# Fitting a nanobody to the loops of a bacterial regulator

How does a binder grip a surface that offers so few side chains to hold? This site, on a transcriptional regulator from Corynebacterium matruchotii, includes loops containing glycine and proline, where much of the available chemistry is backbone. Charged residues lie close by, so a binder has to accommodate flat peptide groups, small nonpolar patches and charges all at once.

The target: MSTREWFTNLPGSPSIKWAAETSGVDRDTISRQLKHDQLSAEIVIKLCQALGKSPVDGLVKTGHIVPEDFNGAGIIGALQRATNQQIITEAGRRMENGKTI

The starting nanobody: QVQLQESGGGLVQPGGSLRLSCAASGSISSLNTLGWYRQDPGKGRELVALITSDGRTNYAGSVKGRFTISRDNAKNTVYLEMSSLKPEDTAVYYCNAYKGGIFDSGENFWGQGTQVTVSS

Predicted complex (target, then binder):
């Protein structure tokens, strides 16, 4: 899926104007990125958060992370190396709404 | 394949209140995200409020504290309670449903829109 296709298929099929207001990035920058079939990771994360979608899924679908990053070189690697206690502690912190970070 | 029907729009004085309703064909419990969008003439639609299947809500800054989105899965209906209405809230309000998983490509469904006019 292309980044332009991903953007078009977001909940509410948002405009570039809305995306600029939501991300804090000017319209011309977003328009230029989409013209090159790109969006910066910061923009992708902010749009997903505003629309109730997973930022991780957004980053995968826009090419910022690849599935292989979950197997040892990225997020998945960090989870595989974490102790069971670290995982349980972090899950508990996030279930308490993540307010302390 | 999801059909949405808005109702409850109309003319209201500044400071007044309205309740918009959106009836969906079929169960809304299977939909990821339900929302209200509004559109000024000649401009794109902007998010007003959304509610996820697990009940999380998100509001545009301009409507926080004045508008409340809710869903009634038994009635297959989503609501927008609007209070302290201002002339800048004048717009066509659209109901939106997004069908798909958090990790899926999804599909947007739209209602026909209902006019809200706040006239001084």
């Amino acid at each position: 899926m292309s980044t332009r296709e991903w953007f078009t298929n977001l909940p509410g099929s948002p405009s570039i104007k809305w995306a600029a207001e939501t991300s804090g990035v000017d319209r011309d920058t977003i328009s230029r990125q989409l013209k090159h079939d790109q969006l910066s990771a910061e923009i992708v994360i902010k749009l997903c958060q505003a629309l109730g979608k997973s930022p991780v899924d957004g980053l995968v679908k826009t090419g910022h992370i690849v599935p292989e990053d979950f197997n040892g070189a990225g997020i998945i690697g960090a989870l595989q190396r974490a102790t069971n206690q670290q995982i349980i502690t972090e899950a508990g912190r996030r279930m308490e709404n993540g307010k302390t970070i | 394949q999801v059909q949405l029907q808005e109702s409850g729009g109309g003319l209201v004085q500044p400071g007044g209140s309205l309740r918009l309703s959106c009836a969906a064909s079929g169960s809304i419990s299977s939909l990821n995200t339900l929302g209200w969008y509004r559109q000024d003439p000649g401009k794109g639609r902007e998010l007003v409020a959304l509610i996820t299947s697990d009940g999380r809500t998100n509001y545009a800054g301009s409507v926080k504290g004045r508008f409340t989105i809710s869903r009634d899965n038994a009635k297959n209906t989503v609501y927008l309670e609007m209070s302290s209405l201002k002339p800048e809230d004048t717009a066509v309000y659209y109901c939106n449903a997004y069908k798909g998983g958090i990790f899926d490509s999804g599909e947007n469904f739209w209602g026909q829109g209902t006019q809200v006019t706040v006239s001084s």

Each chain is numbered sequentially, without an antibody numbering scheme. All structures and outcomes here are model predictions, and none has been checked in the laboratory.

At the start, the nanobody's framework residues Y37 and W110 met the target's P11–G12 stretch, while framework L47 lay against target W18. From CDR3, Y98 and N108 engaged the same loop, and D104 reached target K61. Each step mutated the best design so far and was judged against it.

## 1. I102S and N108S

Together, I102S and N108S in CDR3 were predicted to bind worse than the start and were dropped. I102 had only grazed target S54 and D57, whereas N108 had hydrogen-bonded to the backbone of L10 and G12 and rested against P11. The variant could not be placed reliably. Serine may be too short to replace that amide, although the paired change prevents blaming either mutation alone.

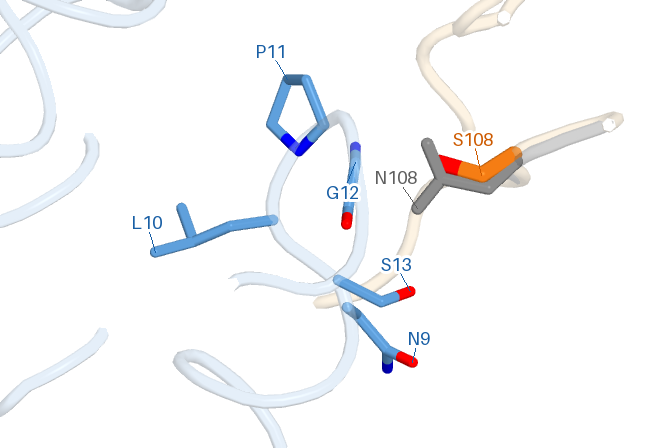
N108S overlaid on the earlier pose beside target N9–S13, with the old side chain gray, the new one orange and target residues blue. Only one of the repeated predictions is pictured each time, with dashes for its possible hydrogen bonds; the text goes by what most predictions agree on, which may be fewer bonds.

## 2. N96S

N96S, at the base of CDR3, was predicted to be tolerated but brought no gain, so it was not kept. Asparagine had brushed target G12, and serine made no consistent contact. The pose shifted: Y98 traded its packing on target L10 and P11 for G52, and a backbone hydrogen bond from I102 to target S54 appeared as the one from D104 to K61 vanished. These exchanges may have roughly cancelled.

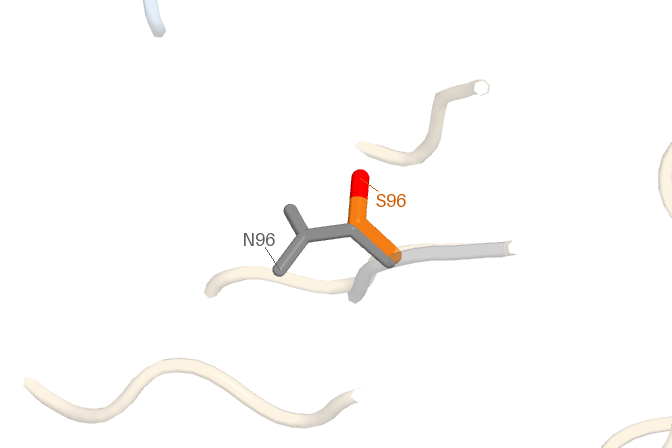
N96S, with the old binder overlaid on the new pose and no target residue near enough to show.

## 3. G100E

G100E in CDR3 was predicted to boost binding greatly and became the best design so far. Glycine had made no lasting contact, but glutamate formed salt bridges with target K53 and K61. Pairing with both lysines apparently outweighed repulsion from the nearby target D57. Elsewhere, the backbone of G101 gained a hydrogen bond to K61 and S105 engaged target N9, while L47 left W18.

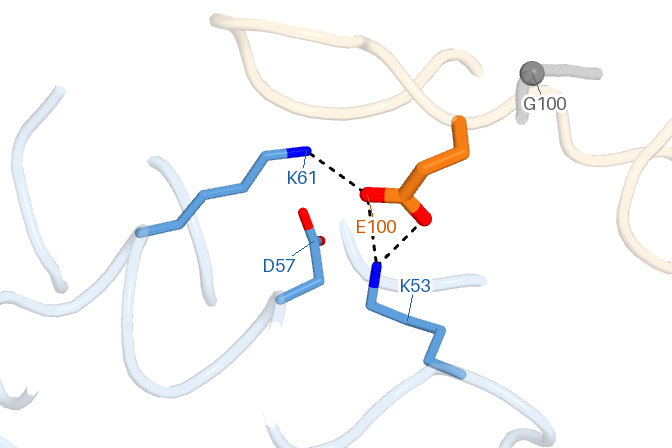
G100E with target K53, D57 and K61.

## 4. Y98R

Y98R, also in CDR3, scored far below the best design so far and was discarded. Tyrosine had lain against target L10 and P11 while hydrogen-bonding to K53. With arginine, no dependable pose emerged. Losing the ring probably cost nonpolar packing, and a positive charge beside K53 may have added to the harm.

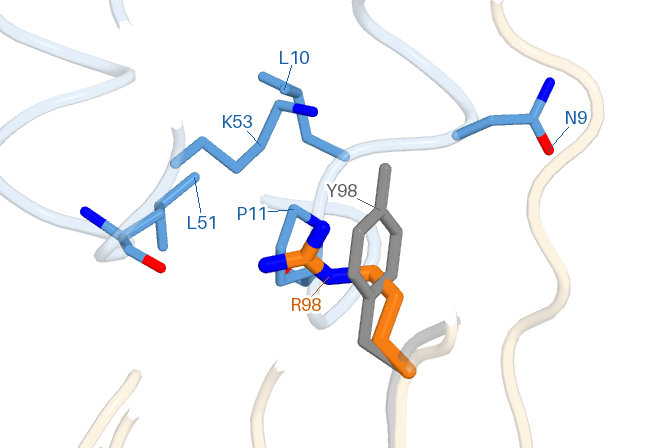
Y98R overlaid on the earlier pose, with target N9, L10, P11, L51 and K53.

## 5. N96T

N96T was predicted to be severely damaging, and asparagine stayed at this CDR3 position. Its contact with target G12 had been marginal, yet the threonine variant had no reliable pose. The contacts do not explain this. Since serine had been tolerated, threonine's branched shape might be responsible, though that test preceded G100E.

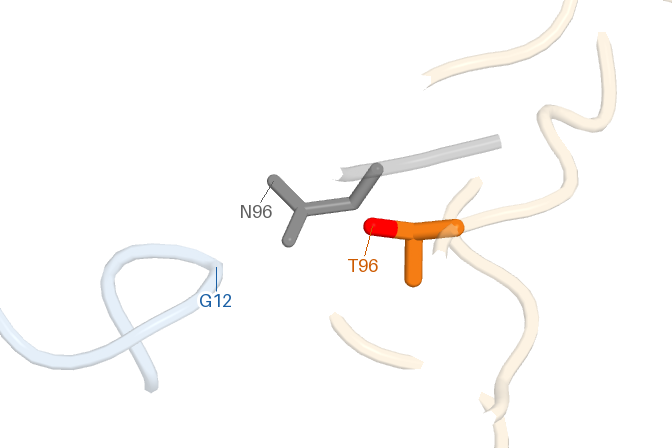
N96T beside target G12.

## 6. T33I

T33I in CDR1 was predicted to bind better and was carried forward. Threonine had only skimmed target P11, L51 and G52, while isoleucine settled against P11, G52 and K53. The larger, nonpolar side chain probably filled the space between the target's loops more fully, and a proline ring is a natural partner for it.

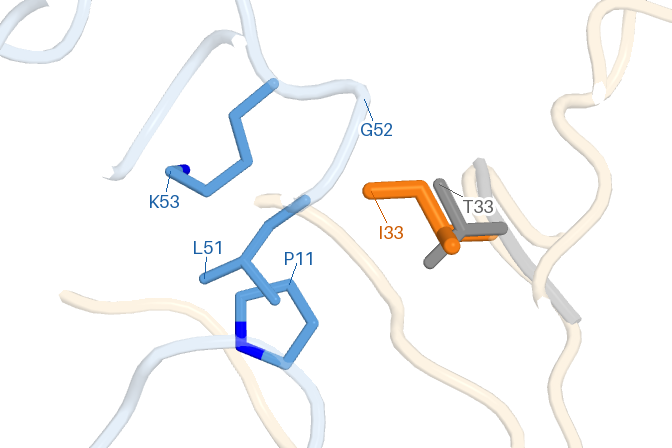
T33I with target P11, L51, G52 and K53.

## 7. F103I

F103I in CDR3 scored about level with the best design so far and was not adopted. Phenylalanine had grazed target K61, and isoleucine made similarly faint contact with M1 and K61. I33 lost its packing against target K53. Position 103 seemed too peripheral for this exchange of nonpolar shapes to matter.

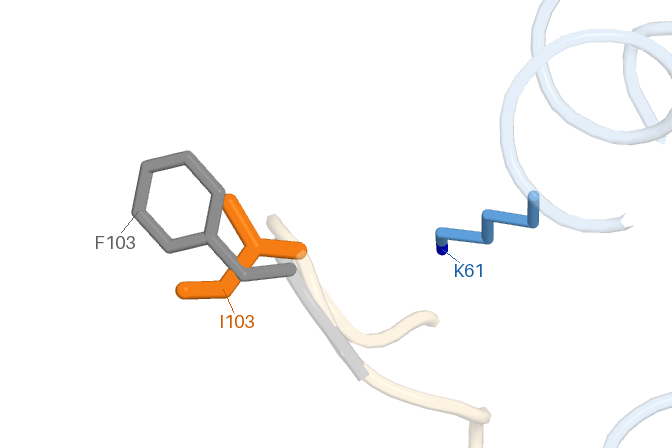
F103I beside target K61.

## 8. T52H

T52H in the nanobody's CDR2 was predicted to diminish binding, so threonine was retained. Both side chains rested on the target's G52. I33 again lost contact with K53, but that had been harmless in the previous step, so the contacts leave the decline unexplained. A bulky ring may simply fit this spot less well.

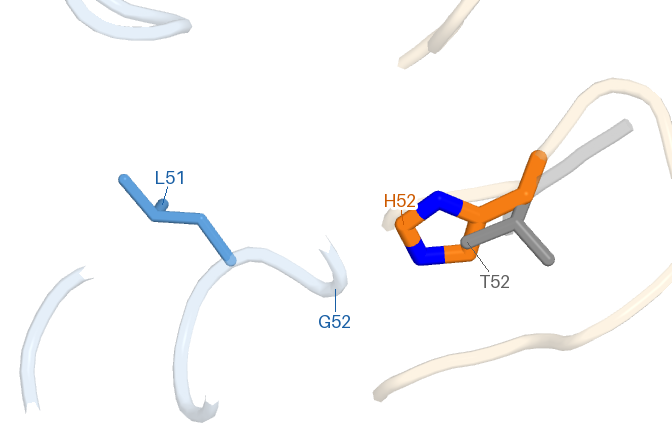
T52H with target L51 and G52.

## 9. N108T

N108T in CDR3 was predicted to bind far worse and was set aside. Asparagine had hydrogen-bonded to the backbone of target L10 and G12 while touching P11, and its replacement left the pose uncertain. An amide can donate and accept hydrogen bonds, which suits exposed backbone. Threonine, like the serine in step 1, probably lacked the reach and geometry to substitute.

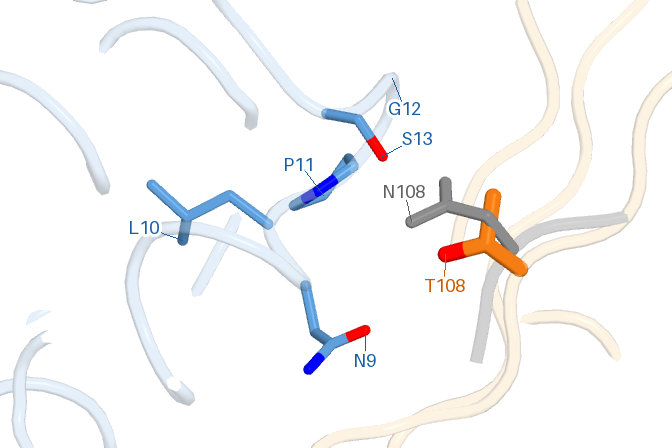
N108T overlaid on the earlier pose beside target N9–S13.

## 10. R56Y and S105H

R56Y in CDR2 and S105H in CDR3 were jointly predicted to be advantageous, and both entered the best design so far. Arginine had scarcely reached target G52. Tyrosine lay against A50 and G52 and hydrogen-bonded to the backbone of Q49 and A50, where a helix ends and carbonyls tend to be available.

At position 105, histidine gave up serine's hydrogen bond to target N9, kept the packing there and extended it to M1. I33 lost its contact with K53. Either new ring, or both, could account for the gain.

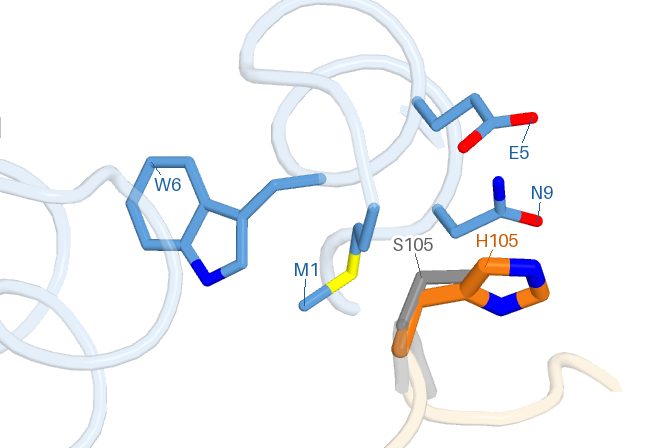
S105H with target M1, E5, W6 and N9, with the old binder overlaid on the new pose.

## 11. N58I

N58I in CDR2 scored far below the best design so far and was not kept. Asparagine had hydrogen-bonded to the backbone of target A50, which an isoleucine side chain cannot do, and the replacement only brushed Q49 through G52. The pose moved, T52 left target G52, and Y56 lost its hydrogen bonds. The cost may have come from this wider rearrangement as much as from the missing amide.

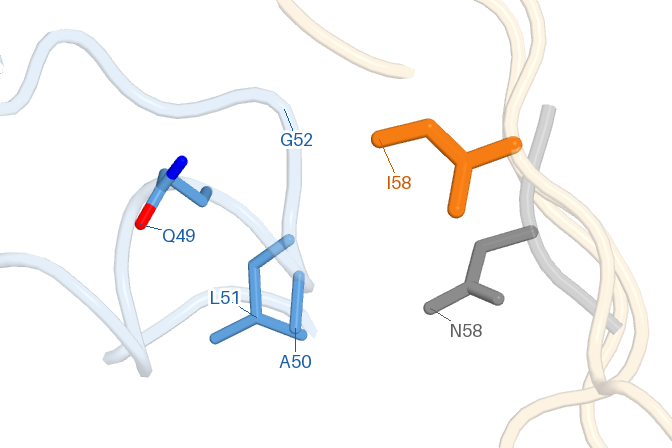
N58I with target Q49, A50, L51 and G52.

## 12. G101S

G101S in CDR3 was predicted to leave binding about unchanged, and glycine stayed. The hydrogen bond to target K61 survived, as one might expect of a bond made through the backbone. H105 gained a hydrogen bond to target E5, perhaps offsetting the loss of Y98's packing against K53 and E100's salt bridge to K61.

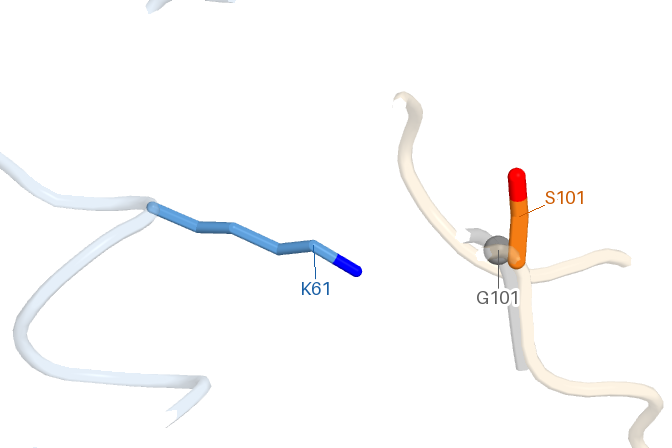
G101S beside target K61.

## 13. N96M and Y98H

The CDR3 pair N96M and Y98H was predicted to diminish binding sharply and was dropped. Methionine pressed against target P11 and G12, where asparagine had hardly reached G12, and N108 gained a hydrogen bond to S13. Histidine, however, kept only tyrosine's contact with P11, losing L10 and K53. That loss would fit with step 4, but methionine may also have contributed.

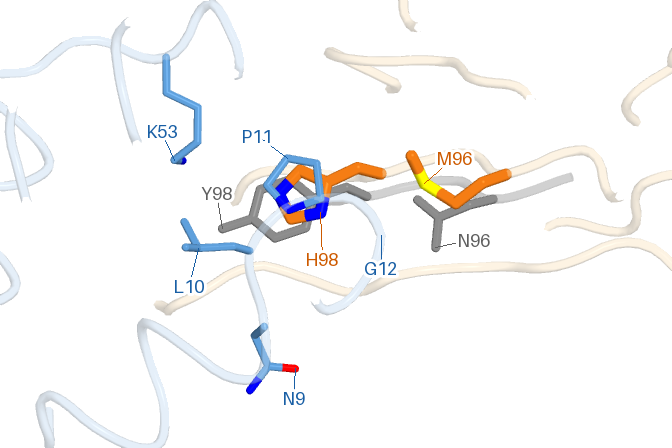
Y98H and N96M with target N9, L10, P11, G12 and K53.

## 14. K99R

K99R in CDR3 was predicted to be tolerated, without an improvement that would carry it forward. Neither side chain held a persistent contact with the target, and the charge was conserved, which probably explains the even result. H105 again picked up a hydrogen bond to target E5.

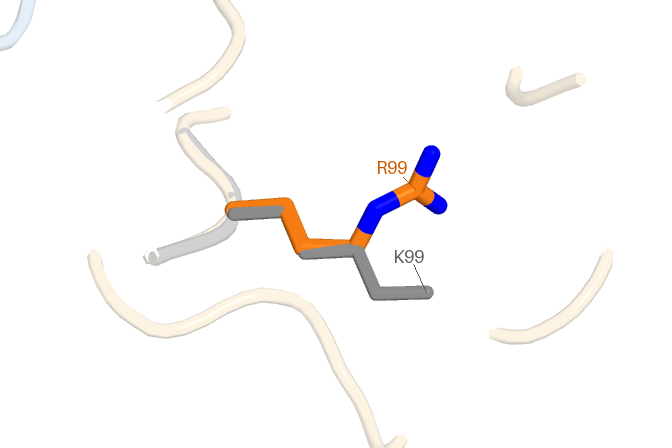
K99R, with no target residue close enough to appear.

## 15. Y56F

Y56F in CDR2 was predicted to bind about as well as the best design so far, which kept its tyrosine. Phenylalanine still rested on target G52, but lost the packing against A50 and the hydrogen bonds to the Q49 and A50 backbone. The hydroxyl therefore appeared dispensable, perhaps because its bonds only replaced those otherwise made with water.

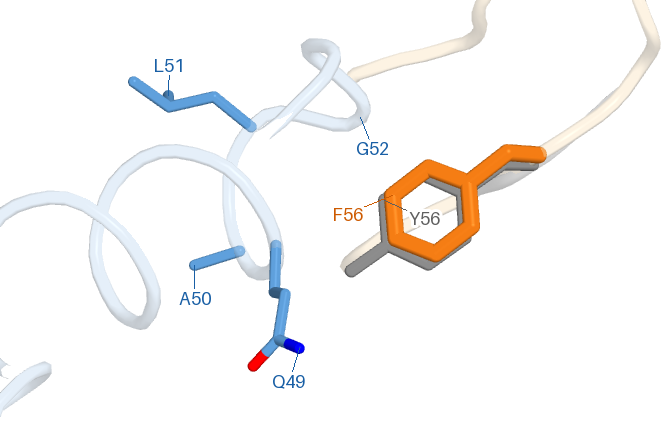
Y56F with target Q49, A50, L51 and G52.

## 16. N58I and I102K

Combining N58I in CDR2 with I102K in CDR3 scored about the same as the best design so far, and neither was adopted. I58 lost asparagine's hydrogen bond to target A50 but now sat against L51, while Y56 lost its hold on Q49 and A50. K102 grazed target K61, where isoleucine had grazed D57 and K61.

The contrast with step 11 suggests that lysine compensated somehow, though its contacts do not show how. The effect of N58I seemed to depend on context and pose.

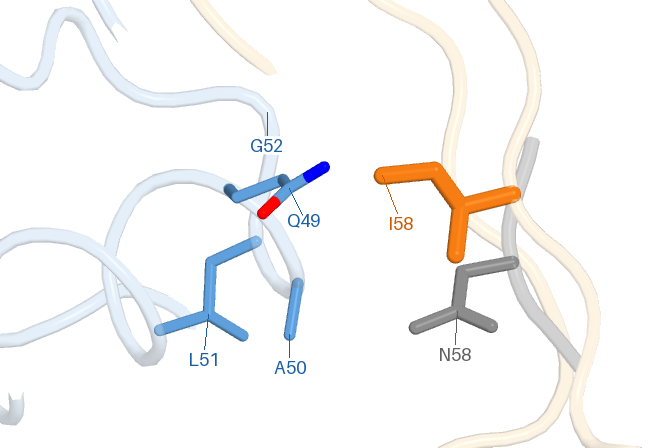
N58I in the double mutant, with target Q49, A50, L51 and G52.

## What this target wants from a binder

The best design overall came from step 10 and carried T33I, R56Y, G100E and S105H. It was predicted to bind far better than the start, with a confidently modelled interface.

The final nanobody: QVQLQESGGGLVQPGGSLRLSCAASGSISSLNILGWYRQDPGKGRELVALITSDGYTNYAGSVKGRFTISRDNAKNTVYLEMSSLKPEDTAVYYCNAYKEGIFDHGENFWGQGTQVTVSS

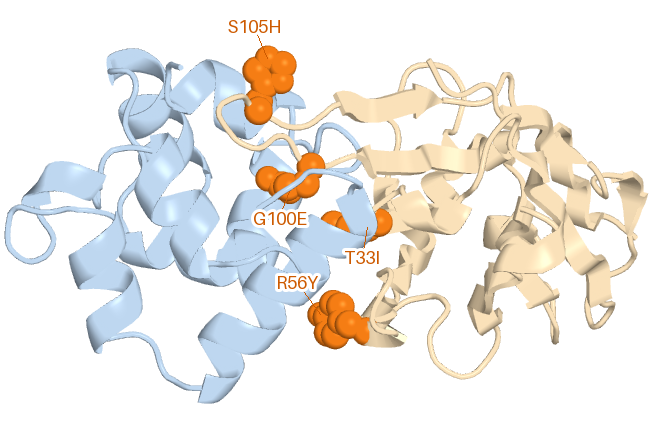
The final complex, with the target pale blue, the binder pale orange and side chains that differ from the start shown as orange spheres.

The predictions favor an acidic side chain at binder position 100, within reach of target K53 and K61. Around the target's L10–G12 loop, they favor tyrosine at 98, an asparagine amide at 108 and nonpolar isoleucine at 33, supported by framework Y37 and W110.

Near target Q49–G52, the preferred arrangement has compact threonine at binder position 52, an aromatic ring at 56 and, as the safer choice, asparagine at 58. Histidine at 105 covers target M1 and N9, although its benefit was never separated from that of Y56. Positions 99, 101 and 103 accepted the modest substitutions tried.

The predictions argue against arginine at 98, shortening N108, a bulky histidine at 52 and threonine at 96. They also caution against choosing a residue for its hydrogen bonds alone, since those of Y56 could be removed with little change in predicted binding.